# Shaping a nanobody against myoglobin

Our target was myoglobin, the oxygen-storing protein of muscle: MGLSDGEWQLVLNAWGKVETDVAGHGQEVLIRLFTGHPETLEKFDKFKHLKTEAEMKASEDLKKHGNTVLTALGGILKKKGHHEAEVKHLAESHANKHKIPVKYLEFISDAIIHVLHDKHPSDFGADAQAAMSKALELFRNEMAAQYKVLGFHG

Our starting binder was this nanobody: QVQLQESGGGLVQAGGSLRLSCAASGRTSRIYAMGWFRKAPGKEREFVAAIKRLVPKTYYADSVKGRFAFSRDNAKNTVYLQMNSLKPEDTAVYYCVASEVYGSLSSSESYYAYWGQGTQVTVSS

Computed backbone of the complex, before any changes:
């Protein structure tokens, strides 16, 4: 069902690594999203003009957005599944303003795990990866539920 | 670029087992999924199985569920396909495949940008 206390400890320990440089982790997550799934750029007017990874790395707006995204997600993860209010607010923004489908949230989830793995290879092991995958799936399931309440078929 | 090298194919009697291996080399940090397709004589290529690189998610074609099992060794950038209870209809060239595309695993050939050269599996009756 949900995560055990031990699984949440693994998640929050891993998130502590993100918090050493939220903007840098967020930047890398978004770059991986946009380069791996170029169609996702179409949802972001501020980033549509970025044609190359070099341009993305140079974009202060992209880095600021990455910081915002991971800061919001960190707040959700720290609720340890008791996140309905936080996710409701986020879902309203995504459904009404950006029209971001749940499928793109799976892309971001995978990118986060890969960025954590690449930046922290000796201390983000298989158990932490599995726990983080579970936590991010719990978040996506709540987003999907809130989208359904809002009537968004994302 | 990513290069994929298959091994472990061969001749086996029906009911037997084989273990296929696929080692990835080159720019492997961008690989998010690996998998297998197979091509039997007179048939179209068909999806067999896929696995995400870093999360515990697998996807099997219905025809192999319960008989084939996927595993990986990320330190070696290698995936394994344990094939049990083999049938003559499993005879095919098996191709290792890889994708840089995040998200749900797919049975579509277009999801996989990288393809190995193939290894022959022959199941005699």
């Amino acid at each position: 069902m949900g995560l055990s206390d031990g699984e949440w400890q693994l998640v929050l320990n891993a998130w502590g690594k993100v918090e050493t440089d939220v903007a840098g982790h967020g930047q890398e997550v978004l770059i991986r999203l946009f380069t791996g799934h170029p169609e996702t750029l179409e949802k972001f007017d501020k980033f549509k003009h970025l044609k190359t990874e070099a341009e993305m790395k140079a974009s202060e707006d992209l880095k600021k957005h990455g910081n915002t995204v991971l800061t919001a997600l960190g707040g959700i993860l720290k609720k340890k599944g008791h996140h309905e209010a936080e996710v409701k607010h986020l879902a309203e923004s995504h459904a009404n303003k950006h029209k971001i489908p749940v499928k793109y949230l799976e892309f971001i989830s995978d990118a986060i795990i890969h960025v954590l793995h690449d930046k922290h290879p000796s201390d983000f092991g298989a158990d932490a990866q599995a726990a983080m995958s579970k936590a991010l799936e719990l978040f996506r399931n709540e987003m999907a539920a809130q989208y359904k309440v809002l009537g968004f078929h994302g | 670029q990513v290069q994929l090298q298959e091994s472990g194919g061969g001749l086996v009697q029906a009911g037997g087992s084989l273990r296929l291996s696929c080692a990835a080399s080159g720019r492997t940090s961008r690989i998010y999924a690996m998998g297998w397709f197979r091509k039997a004589p007179g048939k179209e290529r068909e999806f067999v199985a896929a696995i995400k690189r870093l999360v515990p998610k697998t996807y099997y074609a219905d025809s192999v569920k319960g008989r084939f099992a996927f595993s990986r060794d990320n330190a070696k950038n290698t995936v394994y396909l344990q094939m049990n209870s083999l049938k003559p209809e499993d005879t095919a060239v098996y191709y290792c495949v890889a994708s840089e595309v995040y998200g749900s695993l797919s049975s579509s050939e277009s999801y996989y940008a990288y393809w190995g050269q193939g290894t022959q599996v022959t199941v005699s009756s």

The site was largely helical. Myoglobin's F107, A111 and I113 offered nonpolar surface, among the acids E106, D110 and E137 and the histidines H37, H114 and H117. The nanobody met it with all three binding loops, CDR1, CDR2 and CDR3. I'll number residues sequentially along each chain, without an antibody numbering scheme.

Every structure and binding effect I describe was computed, not measured. Each design made one or more swaps in the parent, meaning the best binder up to that point.

## CDR1 and CDR3 around the target's D110

We began with Y32F in CDR1. The tyrosine had hydrogen-bonded to the target's R32 and rested against its H114. The predicted effect of the swap was much stronger binding, and this design became the parent. Phenylalanine gave up the hydrogen bond but lay against both D110 and H114 of myoglobin, while the binder's Y102 stopped packing against the target's H37. Perhaps the ring settled better without its hydroxyl in these surroundings.

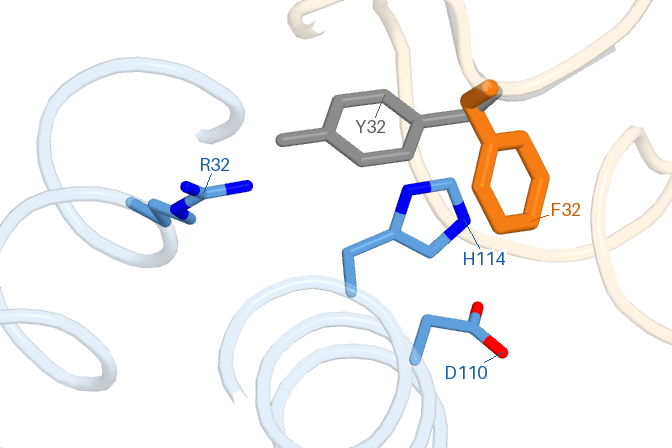
Y32F is shown with the old side chain in gray, the new one in orange, and myoglobin's R32, D110 and H114 in blue. Throughout, dashed lines are the polar contacts of just the one model drawn; the discussion ignores those that don't recur across predictions.

Next came Y102M in CDR3. This tyrosine touched myoglobin's R32, F107, D110, A111 and H114, and made a backbone hydrogen bond to H37. If the swap were made, binding would be expected to remain about the same, so the parent stayed. Methionine kept the backbone bond and lay against H37, F107, D110 and A111, suggesting that a flexible nonpolar chain could stand in for the ring.

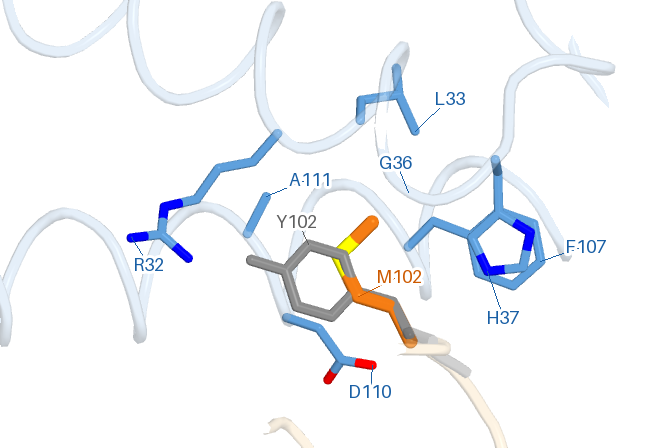
Y102M is shown among myoglobin's R32, H37, F107, D110 and A111.

S104E replaced a serine that only grazed the target's E106 in this parent. When introduced, it impaired predicted binding and was dropped. Glutamate likewise hardly reached E106, and bringing one acid near another may have been unfavorable.

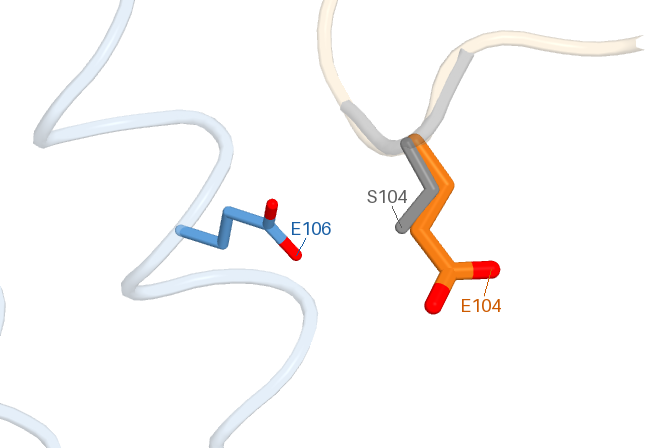
S104E is shown beside myoglobin's E106.

Now consider S29R + V101Q + Y102M. The binder's S29 had brushed the target's D118, V101 had brushed H37, and Y102 covered the patch around F107. The computed effect of the three together was stronger binding, and all were carried into a new parent.

The new arginine formed salt bridges with myoglobin's E28 and D118, despite lying near its positive R32. Glutamine still only skimmed H37, while methionine touched L33, H37, F107, D110 and A111. Elsewhere, the binder's R53 reached H114, and its K52 lost a salt bridge to E106. The arginine's charge pairs are a tempting explanation, but that swap was never tried alone.

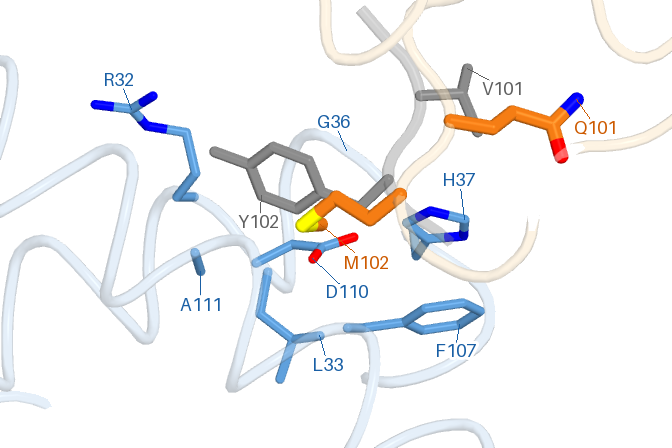
Y102M and V101Q are shown with myoglobin's L33, H37, F107, D110 and A111.

## The loops facing H114 and E106

F32I + R53Y + P56R changed CDR1 and CDR2 together. On myoglobin, the phenylalanine had touched D110 and H114, the arginine H114, and the proline A130. If these swaps were made, binding would be expected to suffer severely, so the parent stood. The binder could not be placed reliably on the target, leaving no contacts to tell us which swap mattered.

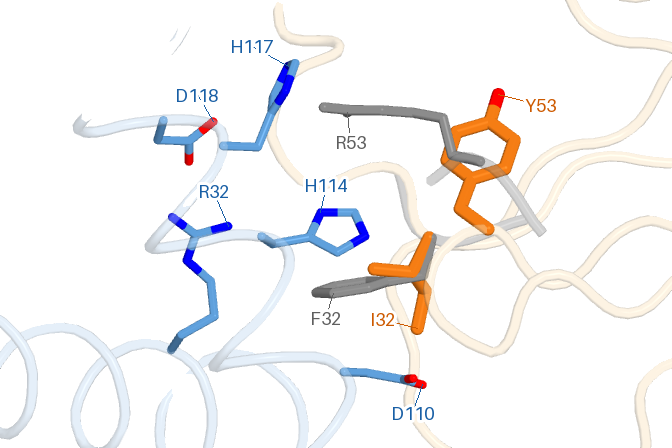
F32I and R53Y are laid onto the parent's pose near myoglobin's R32, D110, H114 and H117.

F32Y + M102Y + S104E restored two tyrosines and added an acid. The binder's F32 lay against D110 and H114, its M102 covered the F107 patch, and its S104 now had hydrogen bonds to E106, including through the backbone. When introduced, the combination greatly impaired predicted binding and was set aside. Y32 touched only the target's H114, Y102 regained its broad footprint, and E104 lost the serine's hydrogen bonds. The glutamate had been costly alone, but we can't assign it the whole loss here.

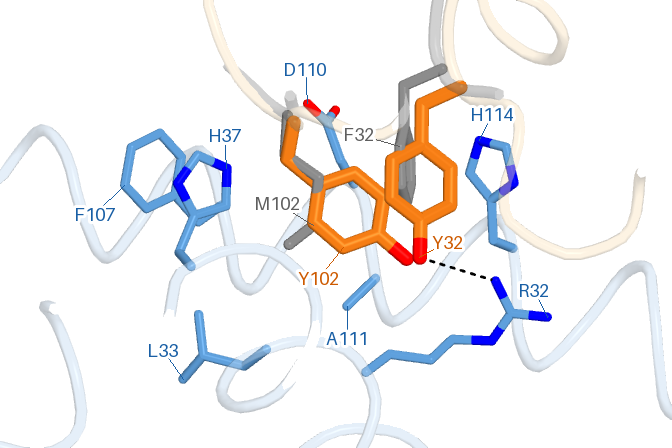
M102Y and F32Y are shown with myoglobin's R32, H37, F107, D110 and H114.

S104H put a ring in place of that same serine, hydrogen-bonded to the target's E106. The predicted effect was weaker binding, and the parent was kept. Histidine still made a hydrogen bond to E106 and leaned on it, but the backbone bond disappeared, as did the contact between the binder's L54 and myoglobin's Q129. The extra bulk may have nudged the binder out of position.

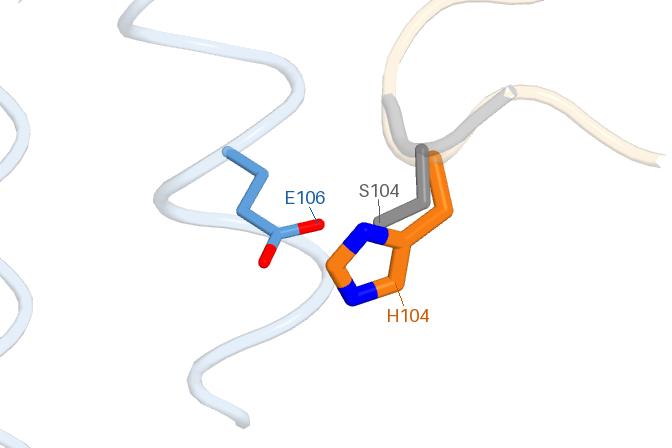
S104H is shown next to myoglobin's E106.

## CDR2 and CDR3 along the helix from E106 to H117

L54P changed a CDR2 leucine nestled against myoglobin's I113, H114, H117 and Q129. If it were made, binding would be expected to be far weaker, and it was discarded. No dependable bound arrangement emerged. Proline has less reach than leucine and constrains the backbone, and either could have disturbed the fit.

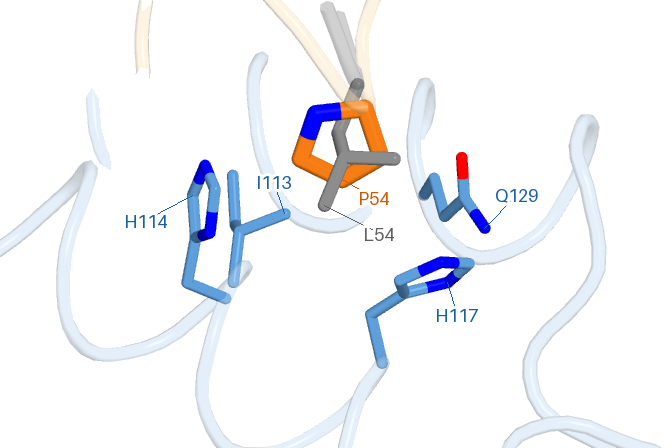
L54P is shown with myoglobin's I113, H114, H117 and Q129.

Back in CDR3, S104R exchanged the serine bonded to the target's E106 for a long, positive side chain. When introduced, it had essentially no effect on predicted binding, so the parent remained. Arginine made a salt bridge with E106 in place of the serine's hydrogen bonds. Plausibly, the attraction just paid for the added bulk and the lost bonds.

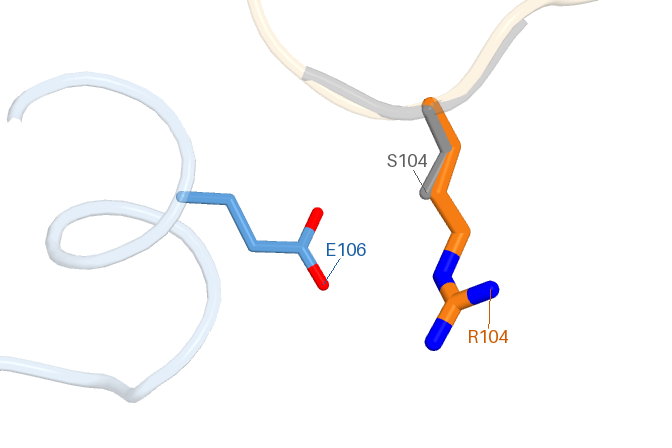
S104R is shown alongside myoglobin's E106.

K52R + L54V + G103M involved both loops. The binder's K52 had a salt bridge to myoglobin's D110, G103 had a backbone hydrogen bond to the same acid, and L54 occupied the I113 patch. The modelled effect was much weaker binding, and none of the swaps was kept. No trustworthy placement was found. Crowding where glycine had been, or shortening the leucine, might have been responsible, but this design couldn't separate the causes.

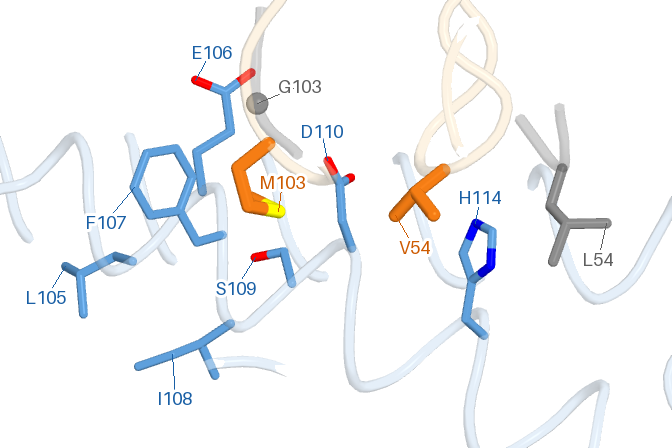
L54V and G103M are laid onto the parent's pose near myoglobin's E106, F107, D110 and H114.

## The rim near T35

R30D reversed the charge of a CDR1 arginine that made only glancing contact with the target's T35. If this swap were made, predicted binding would be almost untouched, and the parent stayed. Aspartate found no lasting partner on myoglobin, suggesting that the position contributed little in this parent.

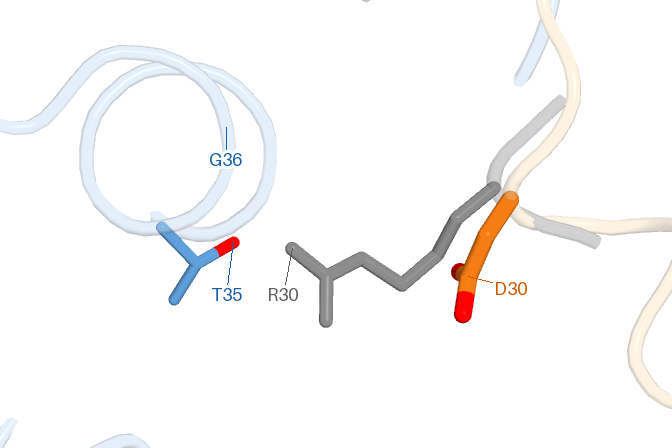
R30D is shown near myoglobin's T35 and G36.

## The I113 and F107 patches

L54N put an amide of similar size where leucine met myoglobin's I113, H114, H117 and Q129. When introduced, it sharply impaired predicted binding and was dropped. There was no reliable complex to inspect, but a polar amide would be expected to replace leucine's nonpolar packing poorly.

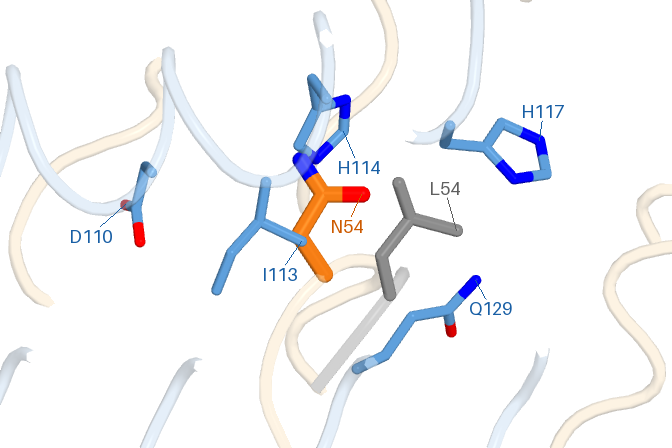
L54N is laid onto the parent's pose beside myoglobin's I113, H114, H117 and Q129.

I31Q + L54H + M102H made a swap in each loop. The isoleucine had only skimmed the target's H114, whereas the leucine and methionine covered the I113 and F107 patches. The computed effect was a large loss of binding, so the parent held. Again the binder's position was uncertain. Making both patches face more polar side chains may have been the trouble, though the individual shares were unknown.

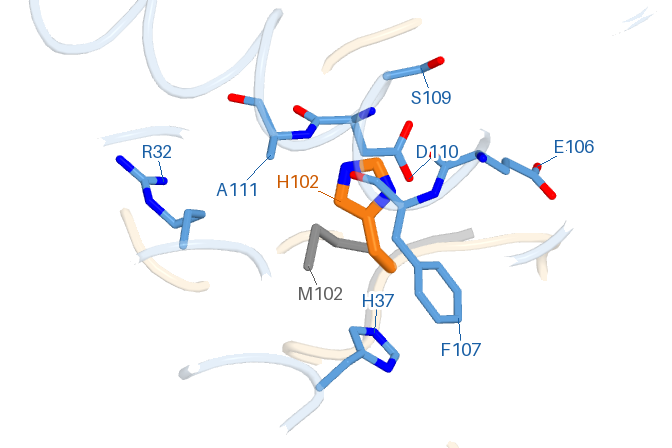
M102H is laid onto the parent's pose among myoglobin's H37, F107, D110 and A111.

M102S shortened the side chain that spanned myoglobin's L33, H37, F107, D110 and A111. If it were made, predicted binding would be badly compromised, and it wasn't kept. Serine retained the backbone bond to H37 and added another hydrogen bond there, and the binder's K52 regained its salt bridge to E106. Yet serine packed only against D110. Apparently those polar gains couldn't repay the nonpolar surface left uncovered.

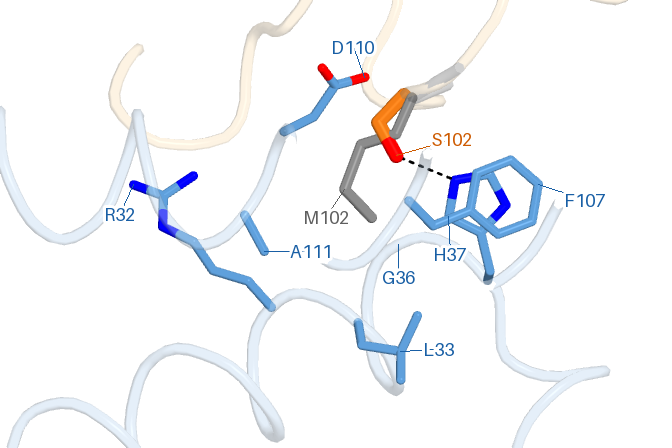
M102S is shown with myoglobin's L33, H37, F107, D110 and A111.

## Side chains beside E106 and H114

S104Y placed a large aromatic group where serine hydrogen-bonded to the target's E106. When introduced, it greatly weakened predicted binding, leaving the parent in place. Tyrosine rested on E106 without those bonds. The binder's K52 recovered its bridge to E106, but its F32 lost contact with D110. As with histidine, bulk without a complementary charge seemed to suit this position poorly.

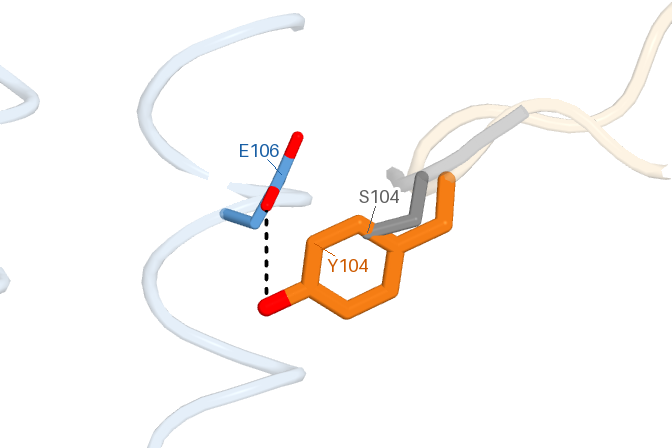
S104Y is shown with myoglobin's E106.

L54H was then tried alone, replacing the leucine against the target's I113, H114, H117 and Q129. The predicted effect was much weaker binding, and the leucine stayed. Histidine still met H114 and H117 but lost I113 and Q129. Taken with proline and asparagine, this suggested that the patch needed both leucine's shape and its nonpolar character.

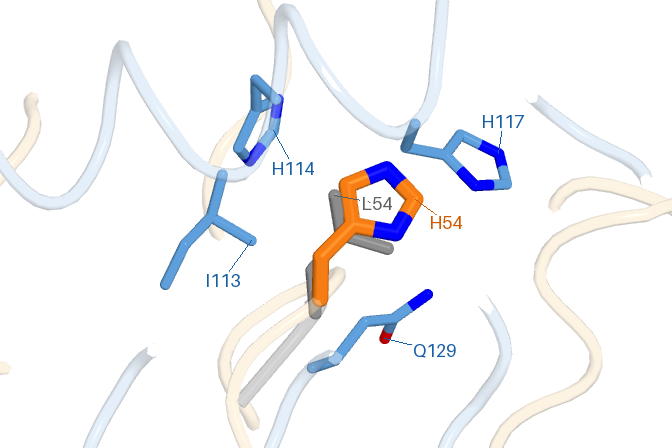
L54H is shown among myoglobin's I113, H114, H117 and Q129.

F32Y returned the hydroxyl to the ring lying against myoglobin's D110 and H114. If this swap were made, binding would be expected to improve, and the design became the parent. Tyrosine kept both contacts and added a hydrogen bond to the target's R32.

Recall that the opposite swap had brought a large predicted gain at the start, when tyrosine lacked the D110 contact. With R29, Q101 and M102 now in the binder, it could apparently have both the packing and the bond. The value of a swap seemed to depend on the residues around it.

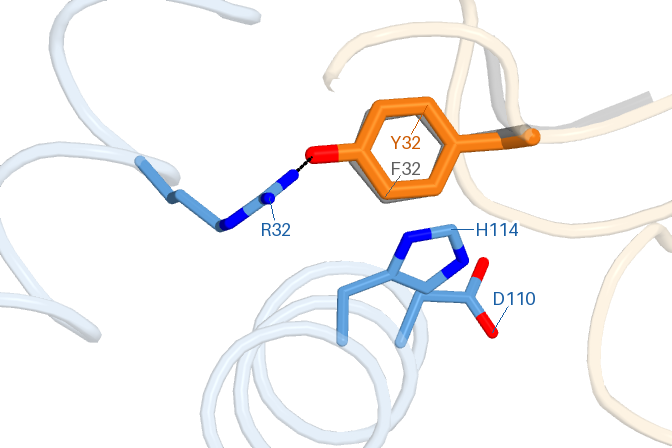
F32Y is shown with myoglobin's R32, D110 and H114.

## The whole interface

That design was the best overall, and here is its sequence: QVQLQESGGGLVQAGGSLRLSCAASGRTRRIYAMGWFRKAPGKEREFVAAIKRLVPKTYYADSVKGRFAFSRDNAKNTVYLQMNSLKPEDTAVYYCVASEQMGSLSSSESYYAYWGQGTQVTVSS

Since position 32 had returned to tyrosine, it differed from the start only by S29R + V101Q + Y102M. Its predicted binding was far better than the starting binder's, and its interface was modelled with confidence. In that model, the binder's R29 kept its salt bridge to D118, though not to E28, and made a backbone hydrogen bond to myoglobin's R32. The binder's R30 now engaged T35 and E53, and its Q101 rested against H37.

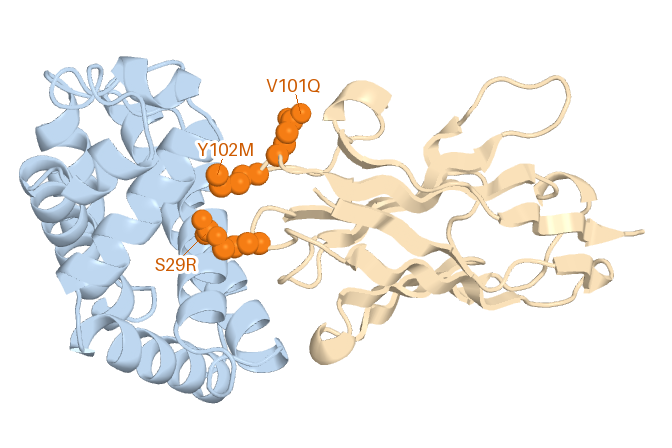
The final complex is shown with myoglobin in pale blue, the nanobody in pale orange, and side chains that differ from the start as orange spheres.

So what did myoglobin want from a binder? The predictions favored two nonpolar anchors. One was leucine at binder position 54, against the target's I113, H114 and H117. The other was a sizeable side chain at 102, over F107 and A111, where methionine and tyrosine did about equally well in direct comparison. They also favored an aromatic ring at 32 against H114, with the worth of its hydroxyl depending on the rest of the binder.

Around these, the favored design paired its R29, K52 and K57 with myoglobin's D118, D110 and E137, and bonded its G103 backbone to D110, although none of those positions was tested alone. At 104, facing E106, the predictions favored a small serine and tolerated arginine. They argued against an acid or a ring at 104, against proline or polar side chains at 54, and against trading the packing at 102 for an extra hydrogen bond.